Q: The target is a helicase associated domain-containing protein from Streptomyces: MRGAEAFTRGLAALAQYIKRERTVVPRQHTEQITVDGQDHDVRPGVWVSNQKNRRDKLNEQQLAQLAALGLDWA

The starting antibody Fv, numbered sequentially along each chain, is: VH: EVQLVESGGGLVQPGGSLRLSCAASGFTLSDYSIHWVRQAPGKGLEWVAYIYRLFGFEYYADSVKGRFTISADTSKNTAYLQMNSLRAEDTAVYYCARVDIAFDSSGRSTKYFGYWGQGTLVTVSS VL: DIQMTQSPSSLSASVGDRVTITCRASQSIGNNLAWYQQKPGKAPKLLIYSASRLQSGVPSRFSGSRSGTDFTLTISSLQPEDFATYYCQQIGIFSATFGQGTKVEIK

A model of the two together, with the target as the first chain:
Amino acid sequence: MRGAEAFTRGLAALAQYIKRERTVVPRQHTEQITVDGQDHDVRPGVWVSNQKNRRDKLNEQQLAQLAALGLDWA
Amino acid sequence: EVQLVESGGGLVQPGGSLRLSCAASGFTLSDYSIHWVRQAPGKGLEWVAYIYRLFGFEYYADSVKGRFTISADTSKNTAYLQMNSLRAEDTAVYYCARVDIAFDSSGRSTKYFGYWGQGTLVTVSS
Amino acid sequence: DIQMTQSPSSLSASVGDRVTITCRASQSIGNNLAWYQQKPGKAPKLLIYSASRLQSGVPSRFSGSRSGTDFTLTISSLQPEDFATYYCQQIGIFSATFGQGTKVEIK
């Protein structure tokens, strides 16, 4: 899965976890999210690590969305 | 040009209700965290609530939980603060503000209120 | 929740004075702190973000610094337009917190 769709699913899964649990997602945790009527299983902790490794590919909006969820890129 | 304009303030009796509006222009409101901050006469700034419509986040200060509800209408690019069961201590100027984010050279993020409205006065008095 | 303890609550100063205002966070927040100036009847105005970054259009006599959880706003040479109330503030994921404010008055 590529581009904006993959980012949207990862972001949605992370946001859903944080809203529910109010804490840092465990790396091995699997979160089920529904996007456009379809269910997806996402590992938001793994997904976050992938975004940290590709920060130079993220635009300003994507960086702001992740920062709003508490991600620190240092 | 980014602008925020509050409206809906006025005089209301204790126990009454009032709805404040924060009309945004120059940006898509749902893409940002929008906060309400109030200031009682002669007092400091007090954070009240925020909405981040994109994520469905709504959070409240303890002093207003259960009485105030924050919402947004994306078609009108407007956030709302529904204030119920108003008390004398809710008397204040109410500001809305947009959160902006900065990044340092190591990629650490910081948040601040980059844009403020001019405020709307709510007076809760018999 | 993070508490922001600001001091002093007020000070009197003369034009040309060096003014220092401090703010302490109850736990580590890195550089996630901003300073605002507010004049009577007006909305707050951003001065400093990221603890030490000067907002566009703000005079260079304003500066900010951090040491651990202690933050300082400095006005190197106070001007007549700087008599105002100053607030520190942080924004977290679930809430935001302001310091109590520091009123800077004419001596």

A: All structures and effects here come from computation, and none from experiment.

Q: What does H:F55L/L:I93E do?

A: Predicted affinity is far lower, and no reliable pose emerges. In heavy-chain CDR-H2, H:F55 lies against the target's L11, A15, Q65 and L69; in light-chain CDR-L3, L:I93 meets L69 and G70. (Unprefixed residues are the target's.) Glutamate may be costly beside such nonpolar surface, but the two changes cannot be separated.

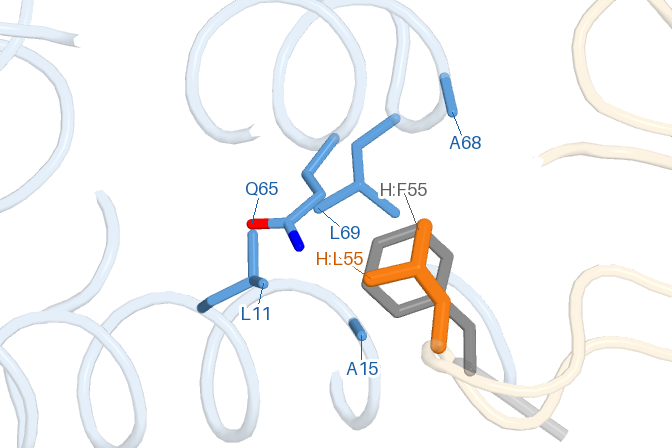
H:F55L near L11, A15, Q65 and L69, with the old side chain gray, the new one orange and target residues blue. These views use one predicted model apiece and draw its polar contacts as dashes; the discussion ignores those that don't recur across predictions.

Q: How does H:L54K/H:F57M/H:F103Y fare?

A: It scores far below the parent sequence, again without a dependable pose. H:L54 normally touches Q65, H:F57 covers A15, K19 and L69, and H:F103 in CDR-H3 meets L63, A67 and W73. Adding a charge, removing a ring or adding a hydroxyl could each disturb these hydrophobic contacts.

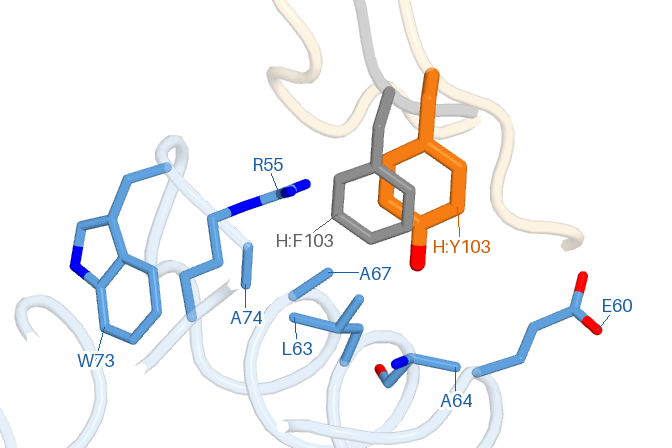
H:F103Y with L63, A67 and W73.

Q: What about H:F55I/H:Y59I/H:G107L?

A: Predicted affinity is higher, and this becomes the parent sequence. H:I55 keeps Q65 and L69 while releasing L11 and A15. H:L107 rests against R55 and W73, which glycine only grazed, and H:I59 gives up tyrosine's faint contact with K19 and R22. Elsewhere, H:E58 gains a salt bridge to K19 and H:L54 reaches Q61. This step alone cannot assign the credit.

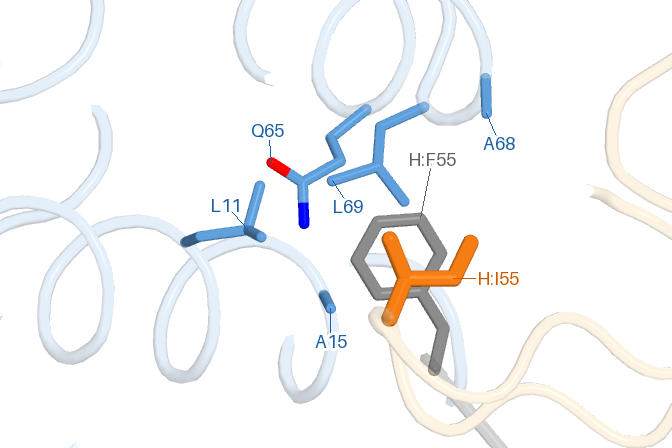
H:F55I with L11, A15, Q65 and L69.

Q: And reversing one of those, with H:I55F?

A: That is expected to hurt. The ring regains L11 and A15, but H:L54 loses Q61 and L:F94 loses K19. Isoleucine is therefore preferred here despite touching less, perhaps because it lets other residues settle better.

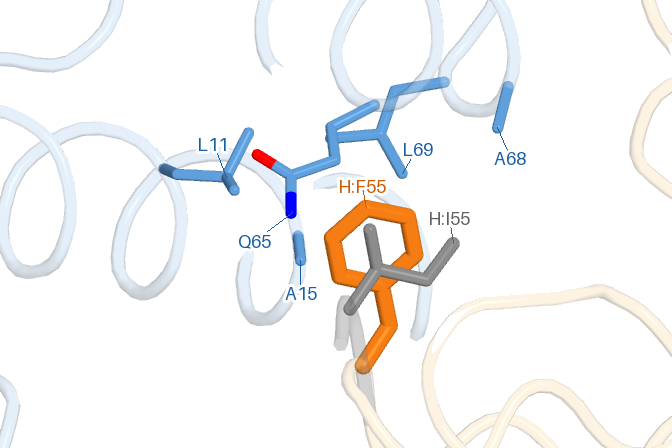
H:I55F with L11, A15, Q65 and L69.

Q: What comes of H:S30T/H:T110S?

A: The predicted effect is positive, so both are carried forward. Neither position, in CDR-H1 and CDR-H3 respectively, touches the target steadily before or after. The H:L54 backbone gains a hydrogen bond to Q65, which could reflect a loop adjustment, but direct contacts do not explain the result.

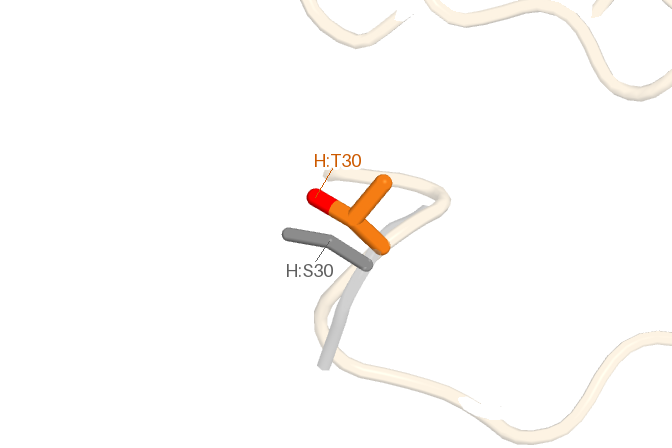
H:S30T, with no target residue close enough to draw.

Q: How does H:L54I/H:I55S compare?

A: It is computed to be strongly unfavorable. H:I54 still touches Q65 but loses Q61 and the backbone hydrogen bond. H:S55 merely brushes A15 and L69, where isoleucine sat against Q65 and L69. Serine is probably too small and polar, though either change could be responsible.

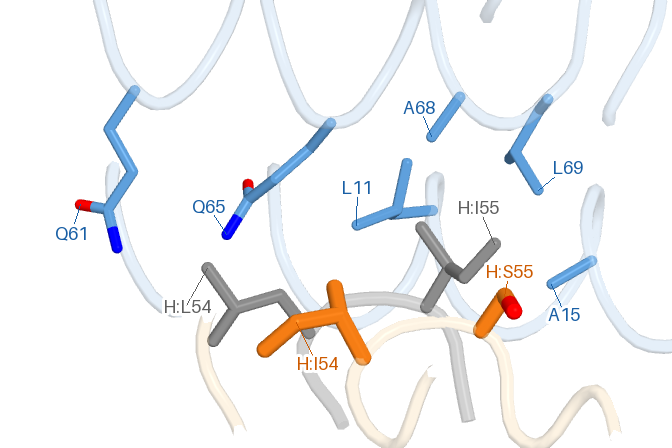
H:L54I/H:I55S with Q61, Q65 and L69.

Q: What happens with H:I55R/H:S106R?

A: Predicted affinity is much lower. The pose shifts, neither arginine finds a steady partner, and H:L54 loses its hold on Q61 and Q65. H:S106 only skimmed W73 and A74, so replacing the hydrophobic H:I55 beside L69 with a long, charged side chain is the likelier cause.

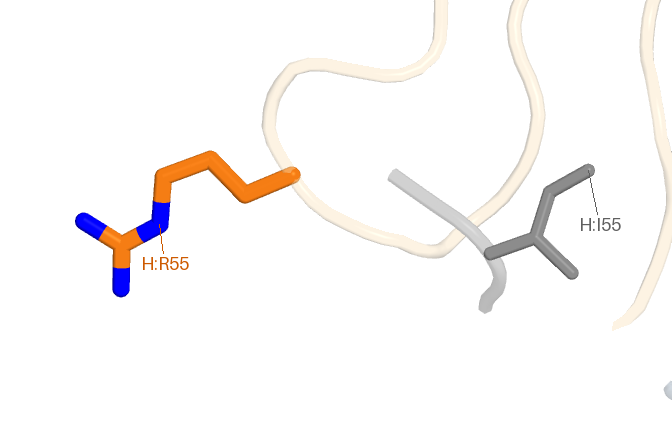
H:I55R, with the old binder laid onto the new pose and no target residue near enough to show.

Q: And H:F57L/H:I101Y/H:S109L?

A: This scores far below the parent sequence and yields no trustworthy pose. It removes the H:F57 ring from A15, K19 and L69, enlarges H:I101 beside A64, and deletes the H:S109 hydroxyl that hydrogen-bonds to D72. Any of these might matter.

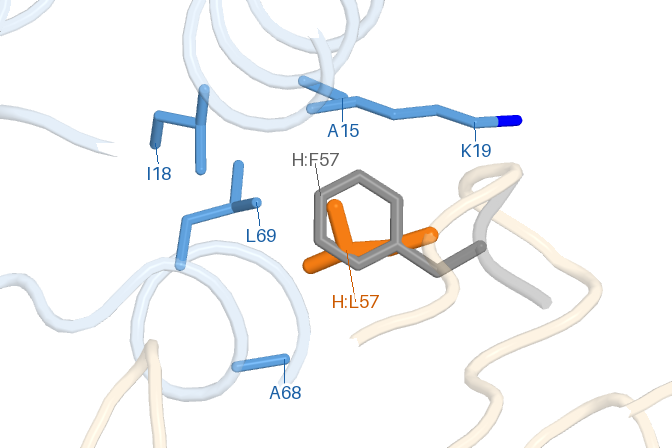
H:F57L with A15, K19 and L69.

Q: What does H:F103R do?

A: It is expected to help, and it joins the parent sequence. Phenylalanine touched L63 and A67. Arginine keeps L63, forms a salt bridge with E60, and both touches A74 and hydrogen-bonds to its backbone, as H:S109 now also does. Its long chain apparently preserves some packing while its tip reaches polar partners. That seems to outweigh the like charge of nearby R55 and the lost contact between H:L107 and W73.

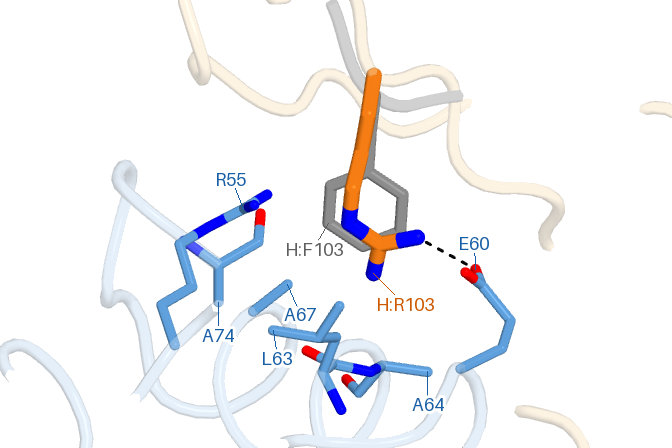
H:F103R with R55, E60, L63 and A74.

Q: What about H:Y52I/H:E58D/L:F94E?

A: The predicted effect is strongly negative, with no convincing pose. In the parent sequence, H:Y52 lies against Q65 and A68, H:E58 pairs with K19, and L:F94 spans I18, K19 and R22. Aspartate may be too short for the salt bridge, and glutamate, though opposite in charge to K19 and R22, cannot supply a ring's broad surface.

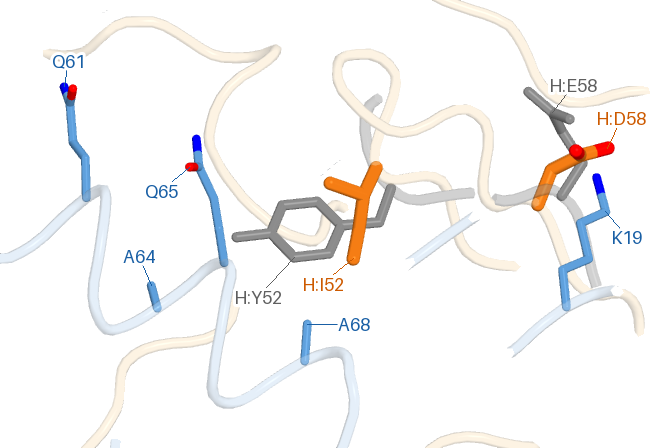
H:Y52I/H:E58D with K19, Q65 and A68.

Q: How does H:F57Y/H:R103Y/L:F94S turn out?

A: Predicted affinity is far lower, and the pose is uncertain. Tyrosine cannot reproduce the H:R103 salt bridge to E60, serine offers little to I18, K19 and R22, and H:Y57 brings a hydroxyl to the patch around A15 and L69. The blame cannot be divided among them.

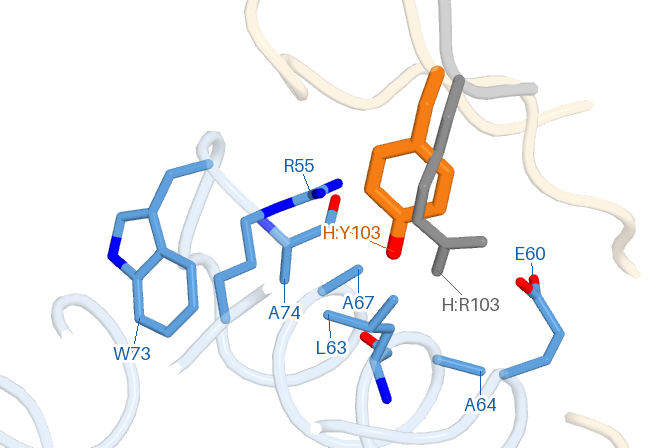
H:R103Y, laid onto the earlier design's pose, with E60, L63 and A74.

Q: And L:I93L?

A: This change is computed to be highly unfavorable. Isoleucine touches L69 and G70, whereas leucine keeps L69 but trades G70 for I18. H:Y52 also loses Q65. The two side chains are equal in size and similarly hydrophobic, so the branching pattern probably matters, although these modest shifts do not fully explain so large a drop.

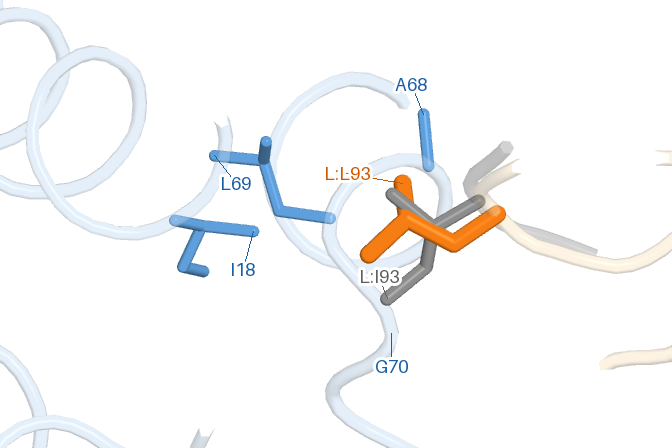
L:I93L with I18, L69 and G70.

Q: What follows from H:Y52L/H:K111D?

A: The variant scores well below the parent sequence and adopts a different pose. H:Y52 lay against Q65 and A68, and H:K111 hydrogen-bonded to the A67 backbone. Both replacements instead meet K19, the aspartate through a salt bridge. Aspartate cannot donate lysine's hydrogen bond, and the new pairing apparently does not compensate for the original arrangement.

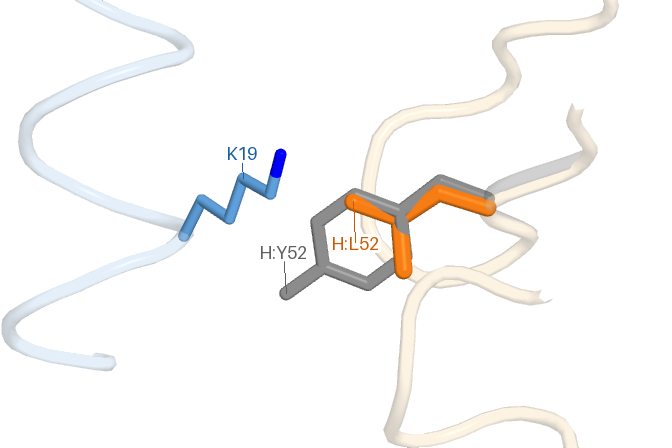
H:Y52L with K19, the old binder laid onto the new pose.

Q: What is the effect of H:I55T/H:R108N?

A: It is expected to hurt considerably. Threonine still touches Q65 and L69, though with less hydrophobic surface. Neutral asparagine only grazes D72, where H:R108 made a salt bridge, and the bridge between H:E58 and K19 also disappears. Lost charge pairing is a plausible cause, but threonine may contribute.

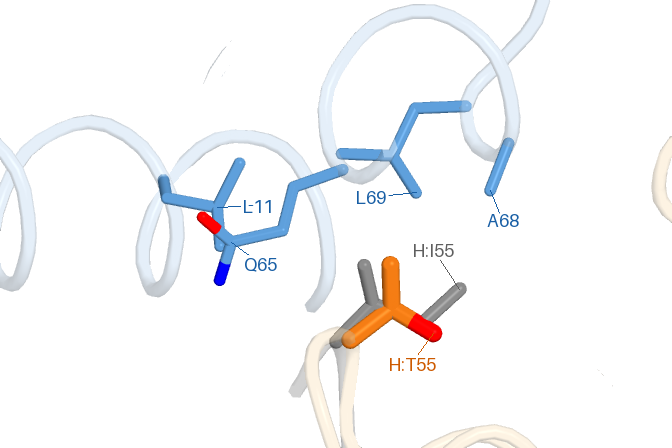
H:I55T with Q65 and L69.

Q: What about H:I55V?

A: Predicted affinity is lower. Valine meets the same Q65 and L69, so the contacts alone do not show why. With one carbon fewer, it presumably fills the space less completely.

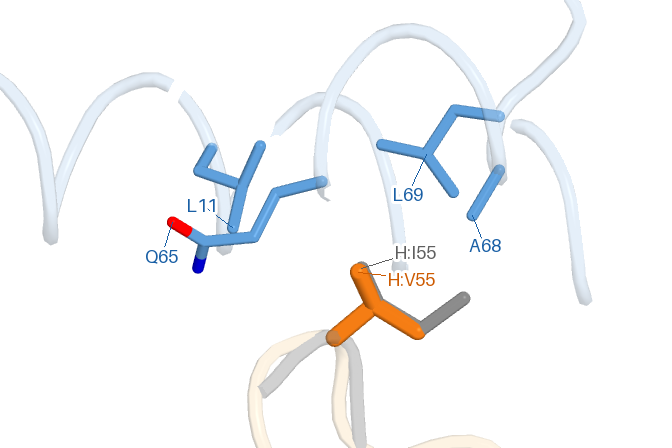
H:I55V with Q65 and L69.

Q: And H:I55F/H:R103F/H:L107G?

A: Restoring these starting residues has a large negative predicted effect. H:F55 regains L11 and A15, but H:Y52 loses Q65 and H:L54 loses Q61 and its hydrogen bond. H:F103 touches L63, A64 and A67 without the links to E60 and A74, and glycine leaves R55. This agrees with the single changes at H:55 and H:103, but does not isolate H:107.

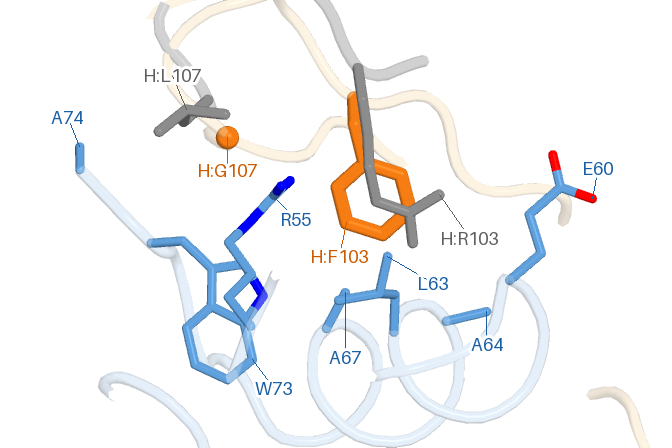
H:R103F/H:L107G with R55, E60, L63 and A74.

Q: How does H:Y52L/H:L54N/L:F94E fare?

A: It scores far below the parent sequence, with no credible pose. H:Y52 and H:L54 normally cover Q61, Q65 and A68, while L:F94 covers I18, K19 and R22. Removing two rings and making a leucine polar probably strips packing from both patches.

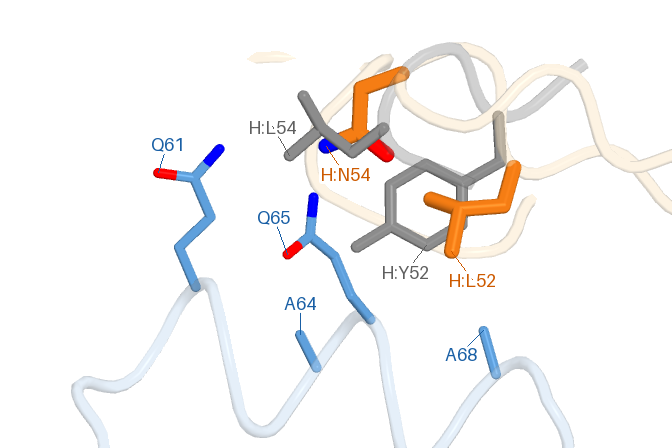
H:Y52L/H:L54N with Q61, Q65 and A68.

Q: Which design is best overall?

A: The one carrying H:S30T/H:F55I/H:Y59I/H:F103R/H:G107L/H:T110S. Its predicted affinity is far higher than that of the starting design, and its interface is modelled with confidence.

Its sequence is: VH: EVQLVESGGGLVQPGGSLRLSCAASGFTLTDYSIHWVRQAPGKGLEWVAYIYRLIGFEIYADSVKGRFTISADTSKNTAYLQMNSLRAEDTAVYYCARVDIARDSSLRSSKYFGYWGQGTLVTVSS VL: DIQMTQSPSSLSASVGDRVTITCRASQSIGNNLAWYQQKPGKAPKLLIYSASRLQSGVPSRFSGSRSGTDFTLTISSLQPEDFATYYCQQIGIFSATFGQGTKVEIK

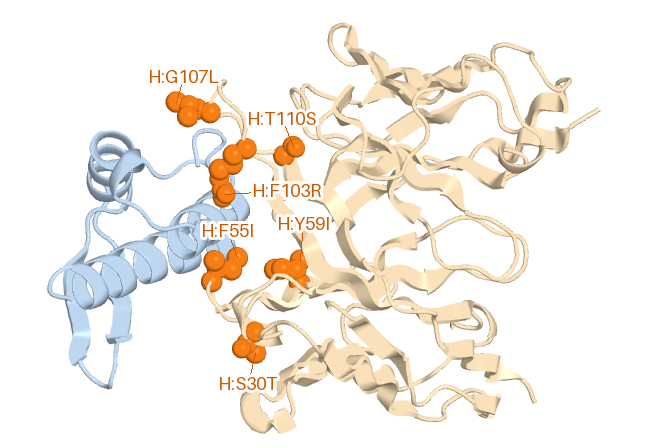
The whole final complex, with the target pale blue, the binder pale orange and side chains that differ from the start as orange spheres.

Q: What does this target want from a binder?

A: The predictions favor closely fitted hydrophobic side chains around L69, supported by charge pairs. Single changes give the clearest evidence: isoleucine over phenylalanine or valine at H:55, against Q65 and L69; isoleucine over leucine at L:93, against L69 and G70; and arginine over phenylalanine at H:103, reaching E60 and the A74 backbone.

Less certainly, since these were only changed in combination, they favor aromatic rings at H:52 by Q65 and A68, at H:57 by A15, K19 and L69, and at L:94 by I18, K19 and R22. The same caution applies to leucines at H:54 and H:107, the salt bridges from H:E58 to K19 and H:R108 to D72, and the hydrogen bonds from H:S109 and H:K111 to the target's backbone.

They argue against putting polar or charged side chains beside L69, removing those rings or breaking the salt bridges. They also warn against assuming that a similar side chain is interchangeable, or that one touching more of the target is better.